The target is a DUF4242 domain-containing protein from the Terrabacteria group, and the sequence used may be one domain of it. Its binding site spans strands, loops and neighbouring helices.

Target sequence: MPSYLVETFLARGAAGERQAREQRASSAAEALTRAGTRVRFGGSIHLPEDEICFFTFEAPSGREAALVAQRADLEPLRVVEAVSSIETTACLADRKEHPR

Starting nanobody (VHH): QVQLVESGGGLVQPGGSLRLSCAASGFTFRATAMNWVRQPPGKGLEWVSGIDRRGLTTTYADSVEGRFTIIRDNDKKMVYLQMTSLKTEDTAVYYCAREGVSFDDYPIPYLDVEGQGTQVTVSS

The predicted pose of the binder on its target:
Amino acid sequence: MPSYLVETFLARGAAGERQAREQRASSAAEALTRAGTRVRFGGSIHLPEDEICFFTFEAPSGREAALVAQRADLEPLRVVEAVSSIETTACLADRKEHPR
Amino acid sequence: QVQLVESGGGLVQPGGSLRLSCAASGFTFRATAMNWVRQPPGKGLEWVSGIDRRGLTTTYADSVEGRFTIIRDNDKKMVYLQMTSLKTEDTAVYYCAREGVSFDDYPIPYLDVEGQGTQVTVSS
Repeated sequence: MPSYLVETFLARGAAGERQAREQRASSAAEALTRAGTRVRFGGSIHLPEDEICFFTFEAPSGREAALVAQRADLEPLRVVEAVSSIETTACLADRKEHPR
Repeated sequence: QVQLVESGGGLVQPGGSLRLSCAASGFTFRATAMNWVRQPPGKGLEWVSGIDRRGLTTTYADSVEGRFTIIRDNDKKMVYLQMTSLKTEDTAVYYCAREGVSFDDYPIPYLDVEGQGTQVTVSS
């Protein structure tokens, strides 16, 4: 599945809200997958100076990435397809739901 | 729930001035680019002016540039349109709108018109 960045607003002083937003994003992605829309939450990146937080999703299209972000109450502003020049699944593996 | 409430319209003579107000609630106002659109009698919606989330970039339709000024106050969650040198062609219902989600394959964002608008009538 392609990867998408969902751009949202997050104030530089609101970094503490990021974990709760990630939990909502993960829960919404699981719910949509159970309902037949395959999407997976990958993580977030906060740019404090720009007051932007990107949420990463794997999804069939940008519309499904927007849908999961809306269901998670992230207030999406923009959805863009992302392509990484770094081939690493280790960053994604560090976000597994199965801690040892 | 998103609410946009326009006010400040009225009847004014050509060459006159008005200041429109838009009160916003139910969304993160300081994150959102805001716009004014208008609907002249018997016509569709026409874009008038836009302002980015920080108020650093303003844009205007050619027909109003130099006469209208868009202003935002993020603390009060307000957008204003200061109109001067009004013409009969400016007669319309004016709405404020927030920008919707934009996508790669359609980069022009939709404008969400939510309020009832405020009537501006420019007549002798």

The site included the target's Phe9, the acidic Asp50 and Glu51, a helical patch around Arg63, and the stretch from Glu75 to Glu81. Numbering is sequential along each chain and follows no antibody scheme. All structures and changes in binding in this ranked series of variants were computed, not measured.

## Step 1: Ser102→Tyr

With Ser102→Tyr introduced, the predicted verdict for binding was impairment relative to the start. The binder's Ser102 had formed backbone-to-backbone hydrogen bonds with target Leu77 and Val79. The variant could not be placed reliably, so it is only an inference that the aromatic ring fitted poorly beside this strand. Serine stayed.

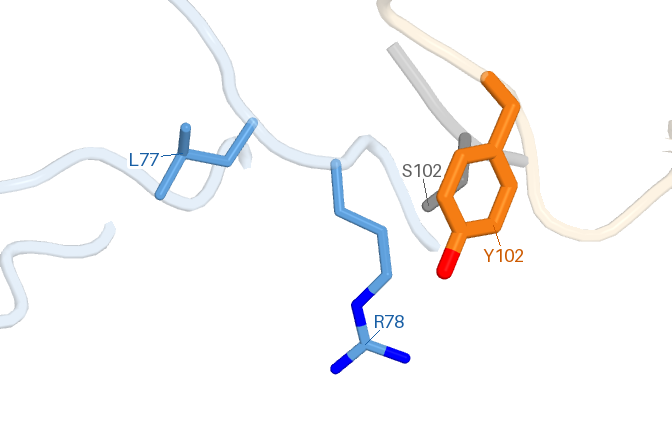
Ser102→Tyr beside target Leu77 and Arg78, with the old side chain gray, the new one orange and target residues blue. Only one of the repeated predictions is pictured each time, with dashes for its possible hydrogen bonds; only those that persist from model to model count as bonds in the text.

## Step 2: Phe103→Leu

The prediction was that Phe103→Leu weakened binding. The binder's phenylalanine had rested against target Gly62, Arg63, Ala66 and Val79, bridging helix and strand. No dependable binding mode emerged with leucine, which is also hydrophobic but may have been too small to replace the broad, flat ring. Phe103 was retained.

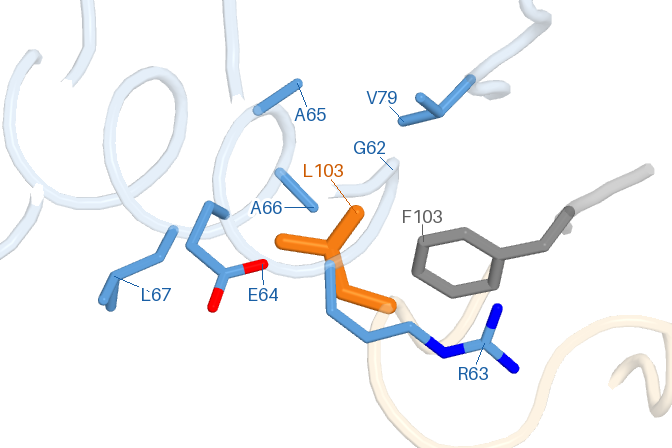
Phe103→Leu laid onto the earlier design's pose, near target Gly62, Arg63, Ala66 and Val79.

## Step 3: Ala31→Gly

Next to the best design so far, the Ala31→Gly variant was predicted to bind better. Alanine had packed against target Phe9, whereas glycine only grazed Phe9 and Leu77. Lighter contact does not itself explain a gain, but losing the methyl group may have let the binder's loop settle more comfortably. Gly31 was carried forward.

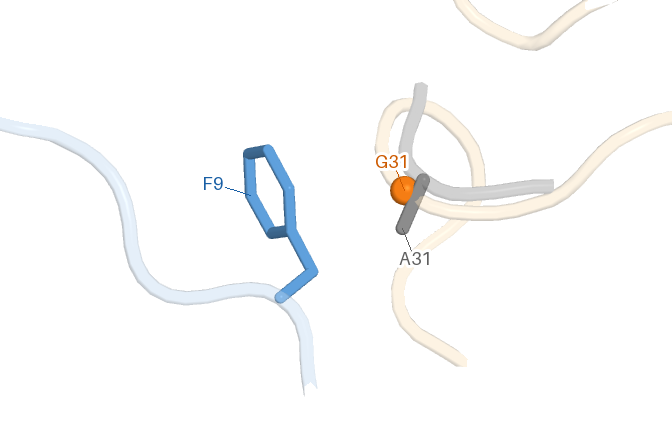
Ala31→Gly beside target Phe9.

## Step 4: Tyr106→Asp

Once Tyr106→Asp was made, the binder was expected to grip more tightly than the best design so far. Tyrosine had made no lasting contact with the target, while aspartate brushed target Arg63. A negative charge near that arginine plausibly helped, even without a salt bridge. Asp106 was kept.

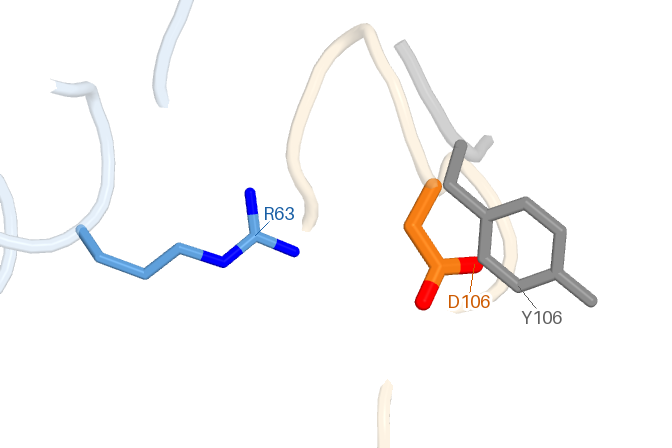
Tyr106→Asp near target Arg63.

## Step 5: Gly31→Asp

For Gly31→Asp, the computed verdict was a large impairment of binding. Glycine had sat at the edge of target Phe9 and Leu77, and the variant had no convincing placement. Aspartate probably crowded this spot while bringing a charge, which prefers water, close to hydrophobic side chains. Glycine stayed.

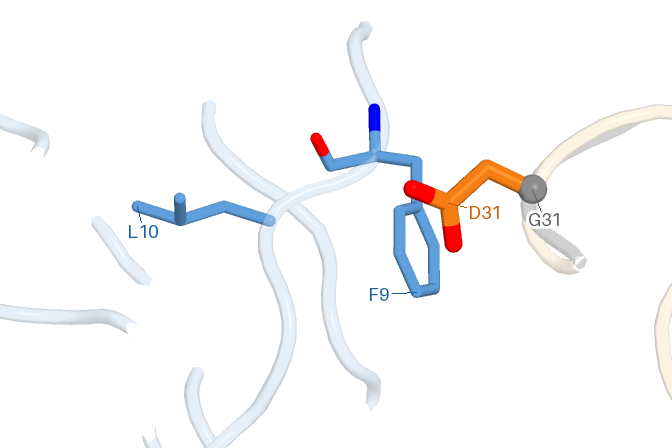
Gly31→Asp laid onto the earlier design's pose, with target Phe9 and Leu10.

## Step 6: Arg53→Lys

Arg53→Lys was predicted to weaken binding. On the target, arginine had packed against Phe9, hydrogen-bonded to the Asp50 backbone and formed a salt bridge with Glu51. Lysine only skimmed those residues and Ile52, and the binder's Arg54 lost its hydrogen bond to the backbone of target Glu49. Since the charge was unchanged, arginine's flat, hydrogen-bonding guanidinium group was probably what mattered. Arg53 remained.

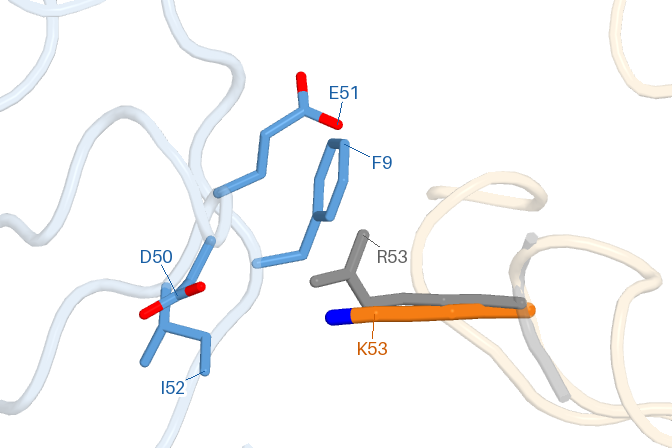
Arg53→Lys with target Phe9, Asp50, Glu51 and Ile52.

## Step 7: Thr32→Tyr/Ser102→Gln/Asp104→Glu

Compared with the best design so far, the Thr32→Tyr/Ser102→Gln/Asp104→Glu variant was modelled as binding better. Where Thr32 had made no consistent contact, tyrosine hydrogen-bonded to target Glu75 and lay against Glu75 and Leu77. Gln102 preserved the backbone pairing and added packing against target Arg78. Glu104, like the aspartate before it, rested on target Val80 and hydrogen-bonded to the Glu81 backbone. The broader contact may explain the gain, but this step could not assign it to any one mutation. All three were carried forward.

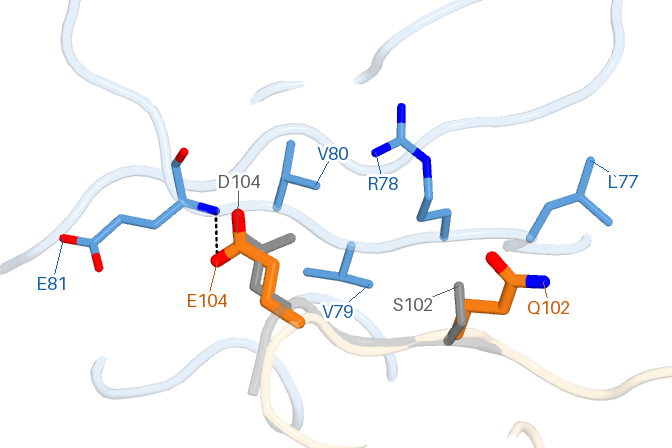
Ser102→Gln/Asp104→Glu along target Leu77 to Glu81.

## Step 8: Gly31→Val/Arg54→His/Gln102→Trp

After Gly31→Val/Arg54→His/Gln102→Trp, the binder was expected to grip far more loosely than the best design so far. Val31 pressed against target Phe9, His54 gave up arginine's packing and backbone hydrogen bond at target Asp50, and Trp102 kept glutamine's contacts.

Elsewhere, the binder lost the salt bridge from Arg30 to target Glu51, along with hydrogen bonds from Tyr32 to target Glu75 and from Arg53 to the target's Asp50 backbone. These losses apparently outweighed a new salt bridge from Asp106 to target Arg63. No single mutation could be blamed, and none was kept.

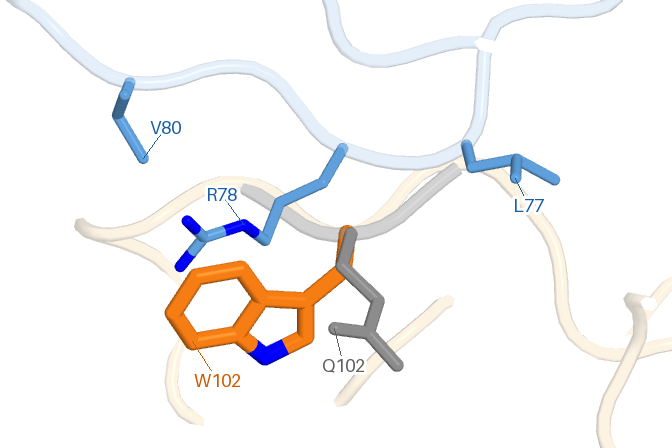
Gln102→Trp beside target Leu77, Arg78 and Val80.

## Step 9: Val101→Arg

With Val101→Arg introduced, the predicted verdict for binding was severe impairment. Valine had nestled against target Pro76 and Arg78, and the variant gave no trustworthy complex. A long, positive side chain likely suited neither the space that valine had filled nor the charge of the target's arginine. Val101 stayed.

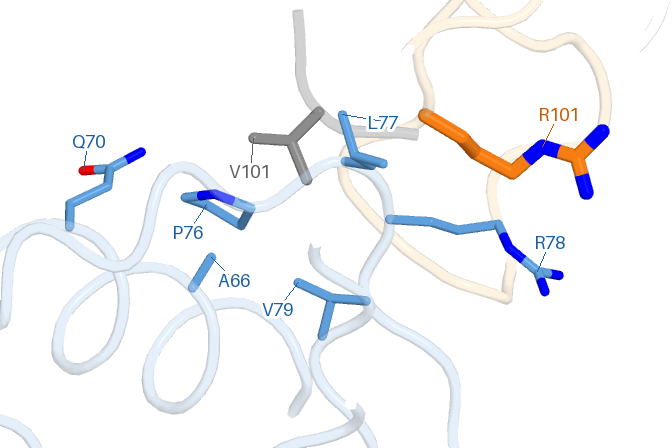
Val101→Arg among target Ala66, Gln70 and Pro76 to Val79.

## Step 10: Gln102→Ser

The prediction was that Gln102→Ser left binding about unchanged. Serine held the backbone hydrogen bonds to target Leu77 and Val79 but lost the packing against Arg78, and the binder's Glu104 came close to the similarly charged target Glu81. Glutamine's extra reach therefore seemed to have contributed little in step 7. The best design so far kept Gln102.

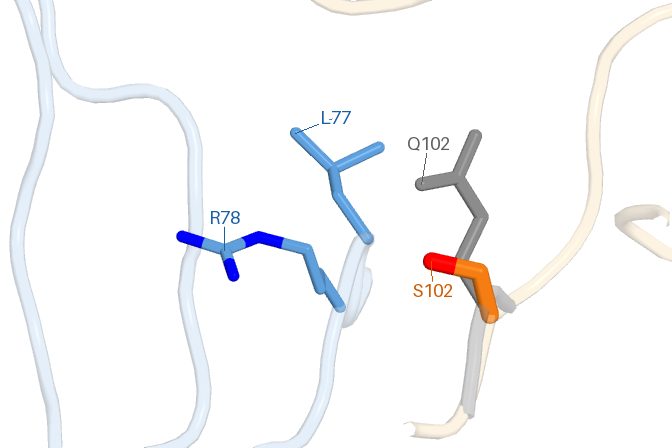
Gln102→Ser beside target Leu77 and Arg78.

## Step 11: Thr28→Pro/Gln102→Ile/Asp106→Gly

Next to the best design so far, the Thr28→Pro/Gln102→Ile/Asp106→Gly variant was predicted to bind far worse. Thr28 had touched target Phe9 and hydrogen-bonded to Glu75 through both backbone and side chain. Gln102 had paired with the target strand, and Asp106 had lain near target Arg63. The variant's position on the target was uncertain. Proline lacks both a backbone amide hydrogen and a hydroxyl, making it a plausible cause, but its effect was not isolated. All three mutations were dropped.

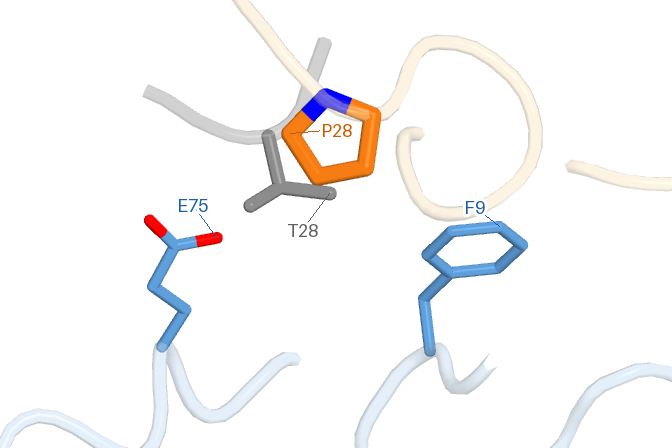
Thr28→Pro with target Phe9 and Glu75.

## Step 12: Gly31→Ala/Gln102→Ser/Ile108→Thr

Once Gly31→Ala/Gln102→Ser/Ile108→Thr was made, the modelled grip was looser than that of the best design so far. Ala31 again leaned on target Phe9, Ser102 kept only the backbone pairing, and binder position 108 had no steady contact before or after. Steps 3 and 10 pointed to alanine as the likelier cause, although an indirect effect of Thr108 remained possible. The set was not adopted.

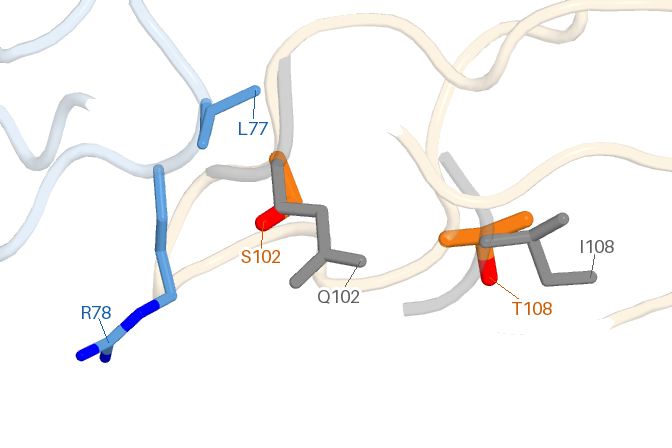
Gln102→Ser/Ile108→Thr with target Leu77 and Arg78.

## Step 13: Glu104→Trp

For Glu104→Trp, the computed verdict was impaired binding. Tryptophan spread over target Tyr4, Val80 and Glu81 and made a backbone-to-backbone hydrogen bond with Val79, but glutamate's bond to the Glu81 backbone disappeared. The wider contact did not pay off, perhaps because an acidic, hydrogen-bonding side chain suited this position better than a bulky ring. Glu104 was retained.

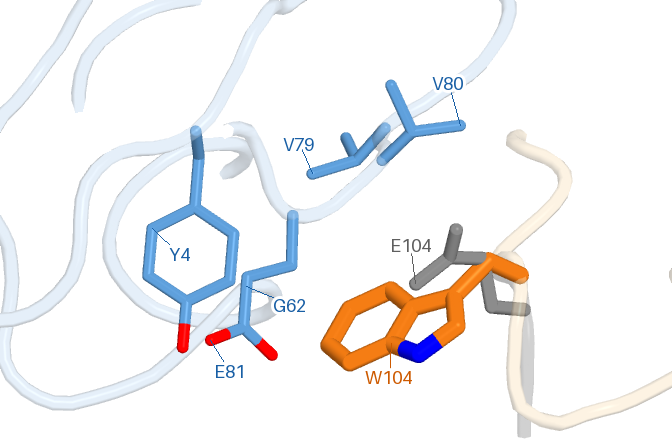
Glu104→Trp with target Tyr4, Gly62, Val79, Val80 and Glu81.

## Step 14: Tyr32→Ile

Tyr32→Ile was predicted to leave binding much the same. Isoleucine still packed against target Leu77 but lost tyrosine's contacts with Glu75, while the binder's Glu104 approached the like charge of target Glu81. This suggested that covering Leu77 mattered more than the hydroxyl's hydrogen bond. Tyr32 stayed.

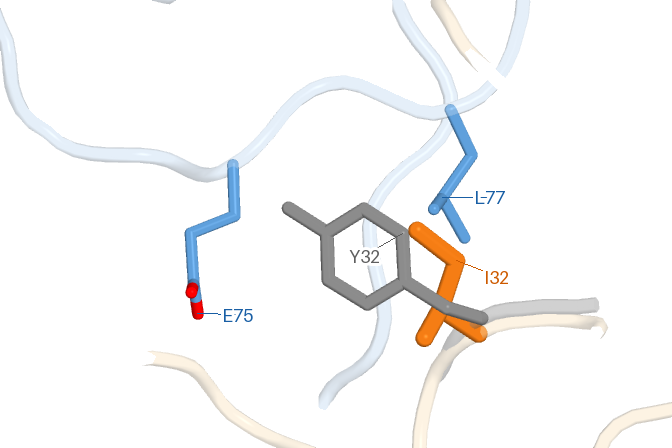
Tyr32→Ile beside target Glu75 and Leu77.

## Step 15: Gln102→Thr

Compared with the best design so far, the Gln102→Thr variant was predicted to bind about equally well. Threonine maintained the backbone bonds to target Leu77 and Val79 without packing against Arg78, and the binder's Val101 gained contact with target Leu77. As with serine, a small polar residue seemed sufficient. Gln102 remained.

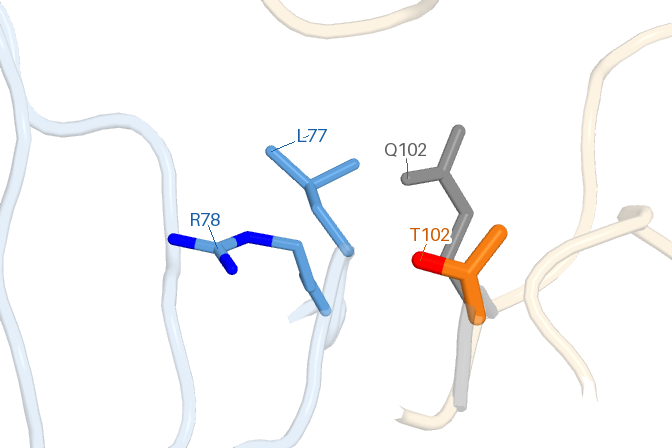
Gln102→Thr beside target Leu77 and Arg78.

## Step 16: Thr28→Arg

After Thr28→Arg, the binder was expected to grip more loosely than the best design so far. Arginine kept the backbone hydrogen bond to target Glu75, packed against it and formed a salt bridge with it. However, it lost threonine's contact with target Phe9 and lay near the target's positive Arg21 and Arg24, and the binder's Tyr32 no longer hydrogen-bonded to Glu75. Repulsion and lost contacts probably outweighed the salt bridge, and Thr28 was kept.

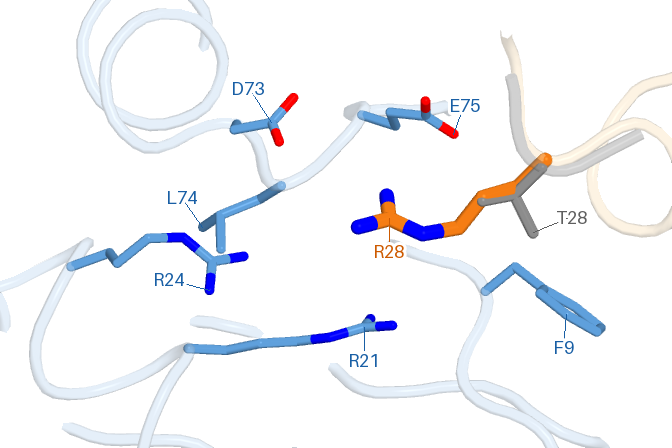
Thr28→Arg among target Phe9, Arg21, Arg24 and Glu75.

## The resulting design

The best design overall came from step 7 and carried Ala31→Gly/Thr32→Tyr/Ser102→Gln/Asp104→Glu/Tyr106→Asp. It was predicted to bind far better than the start, with moderate confidence in the modelled interface.

Final sequence: QVQLVESGGGLVQPGGSLRLSCAASGFTFRGYAMNWVRQPPGKGLEWVSGIDRRGLTTTYADSVEGRFTIIRDNDKKMVYLQMTSLKTEDTAVYYCAREGVQFEDDPIPYLDVEGQGTQVTVSS

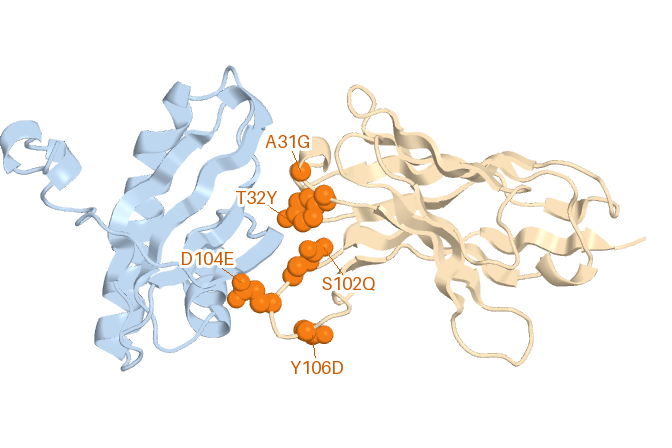
The whole final complex, with the target pale blue, the binder pale orange and side chains that differ from the start as orange spheres.

## What this target wants

The predictions favored a binder that paired its backbone at position 102 with target Leu77 and Val79. Serine, glutamine and threonine served about equally there, while tyrosine did worse. Around that pairing, they favored compact Val101, aromatic Phe103 against the target helix, and an acidic residue at 104. The binder's Asp105 formed a salt bridge with target Arg63 but was never varied, and a further acid at 106 helped.

Near target Phe9, Glu75 and Leu77, the preferred binder residues were hydrogen-bonding Thr28, tiny Gly31, and tyrosine or isoleucine at 32. The binder's Arg30, Arg53 and Arg54 met the target's acidic Asp50 and Glu51, though only Arg53 was tested alone.

The predictions argued against adding a side chain at binder position 31, placing arginine at 28 or 101, or putting tryptophan at 104. Even the conservative swaps to lysine at 53 and leucine at 103 weakened predicted binding.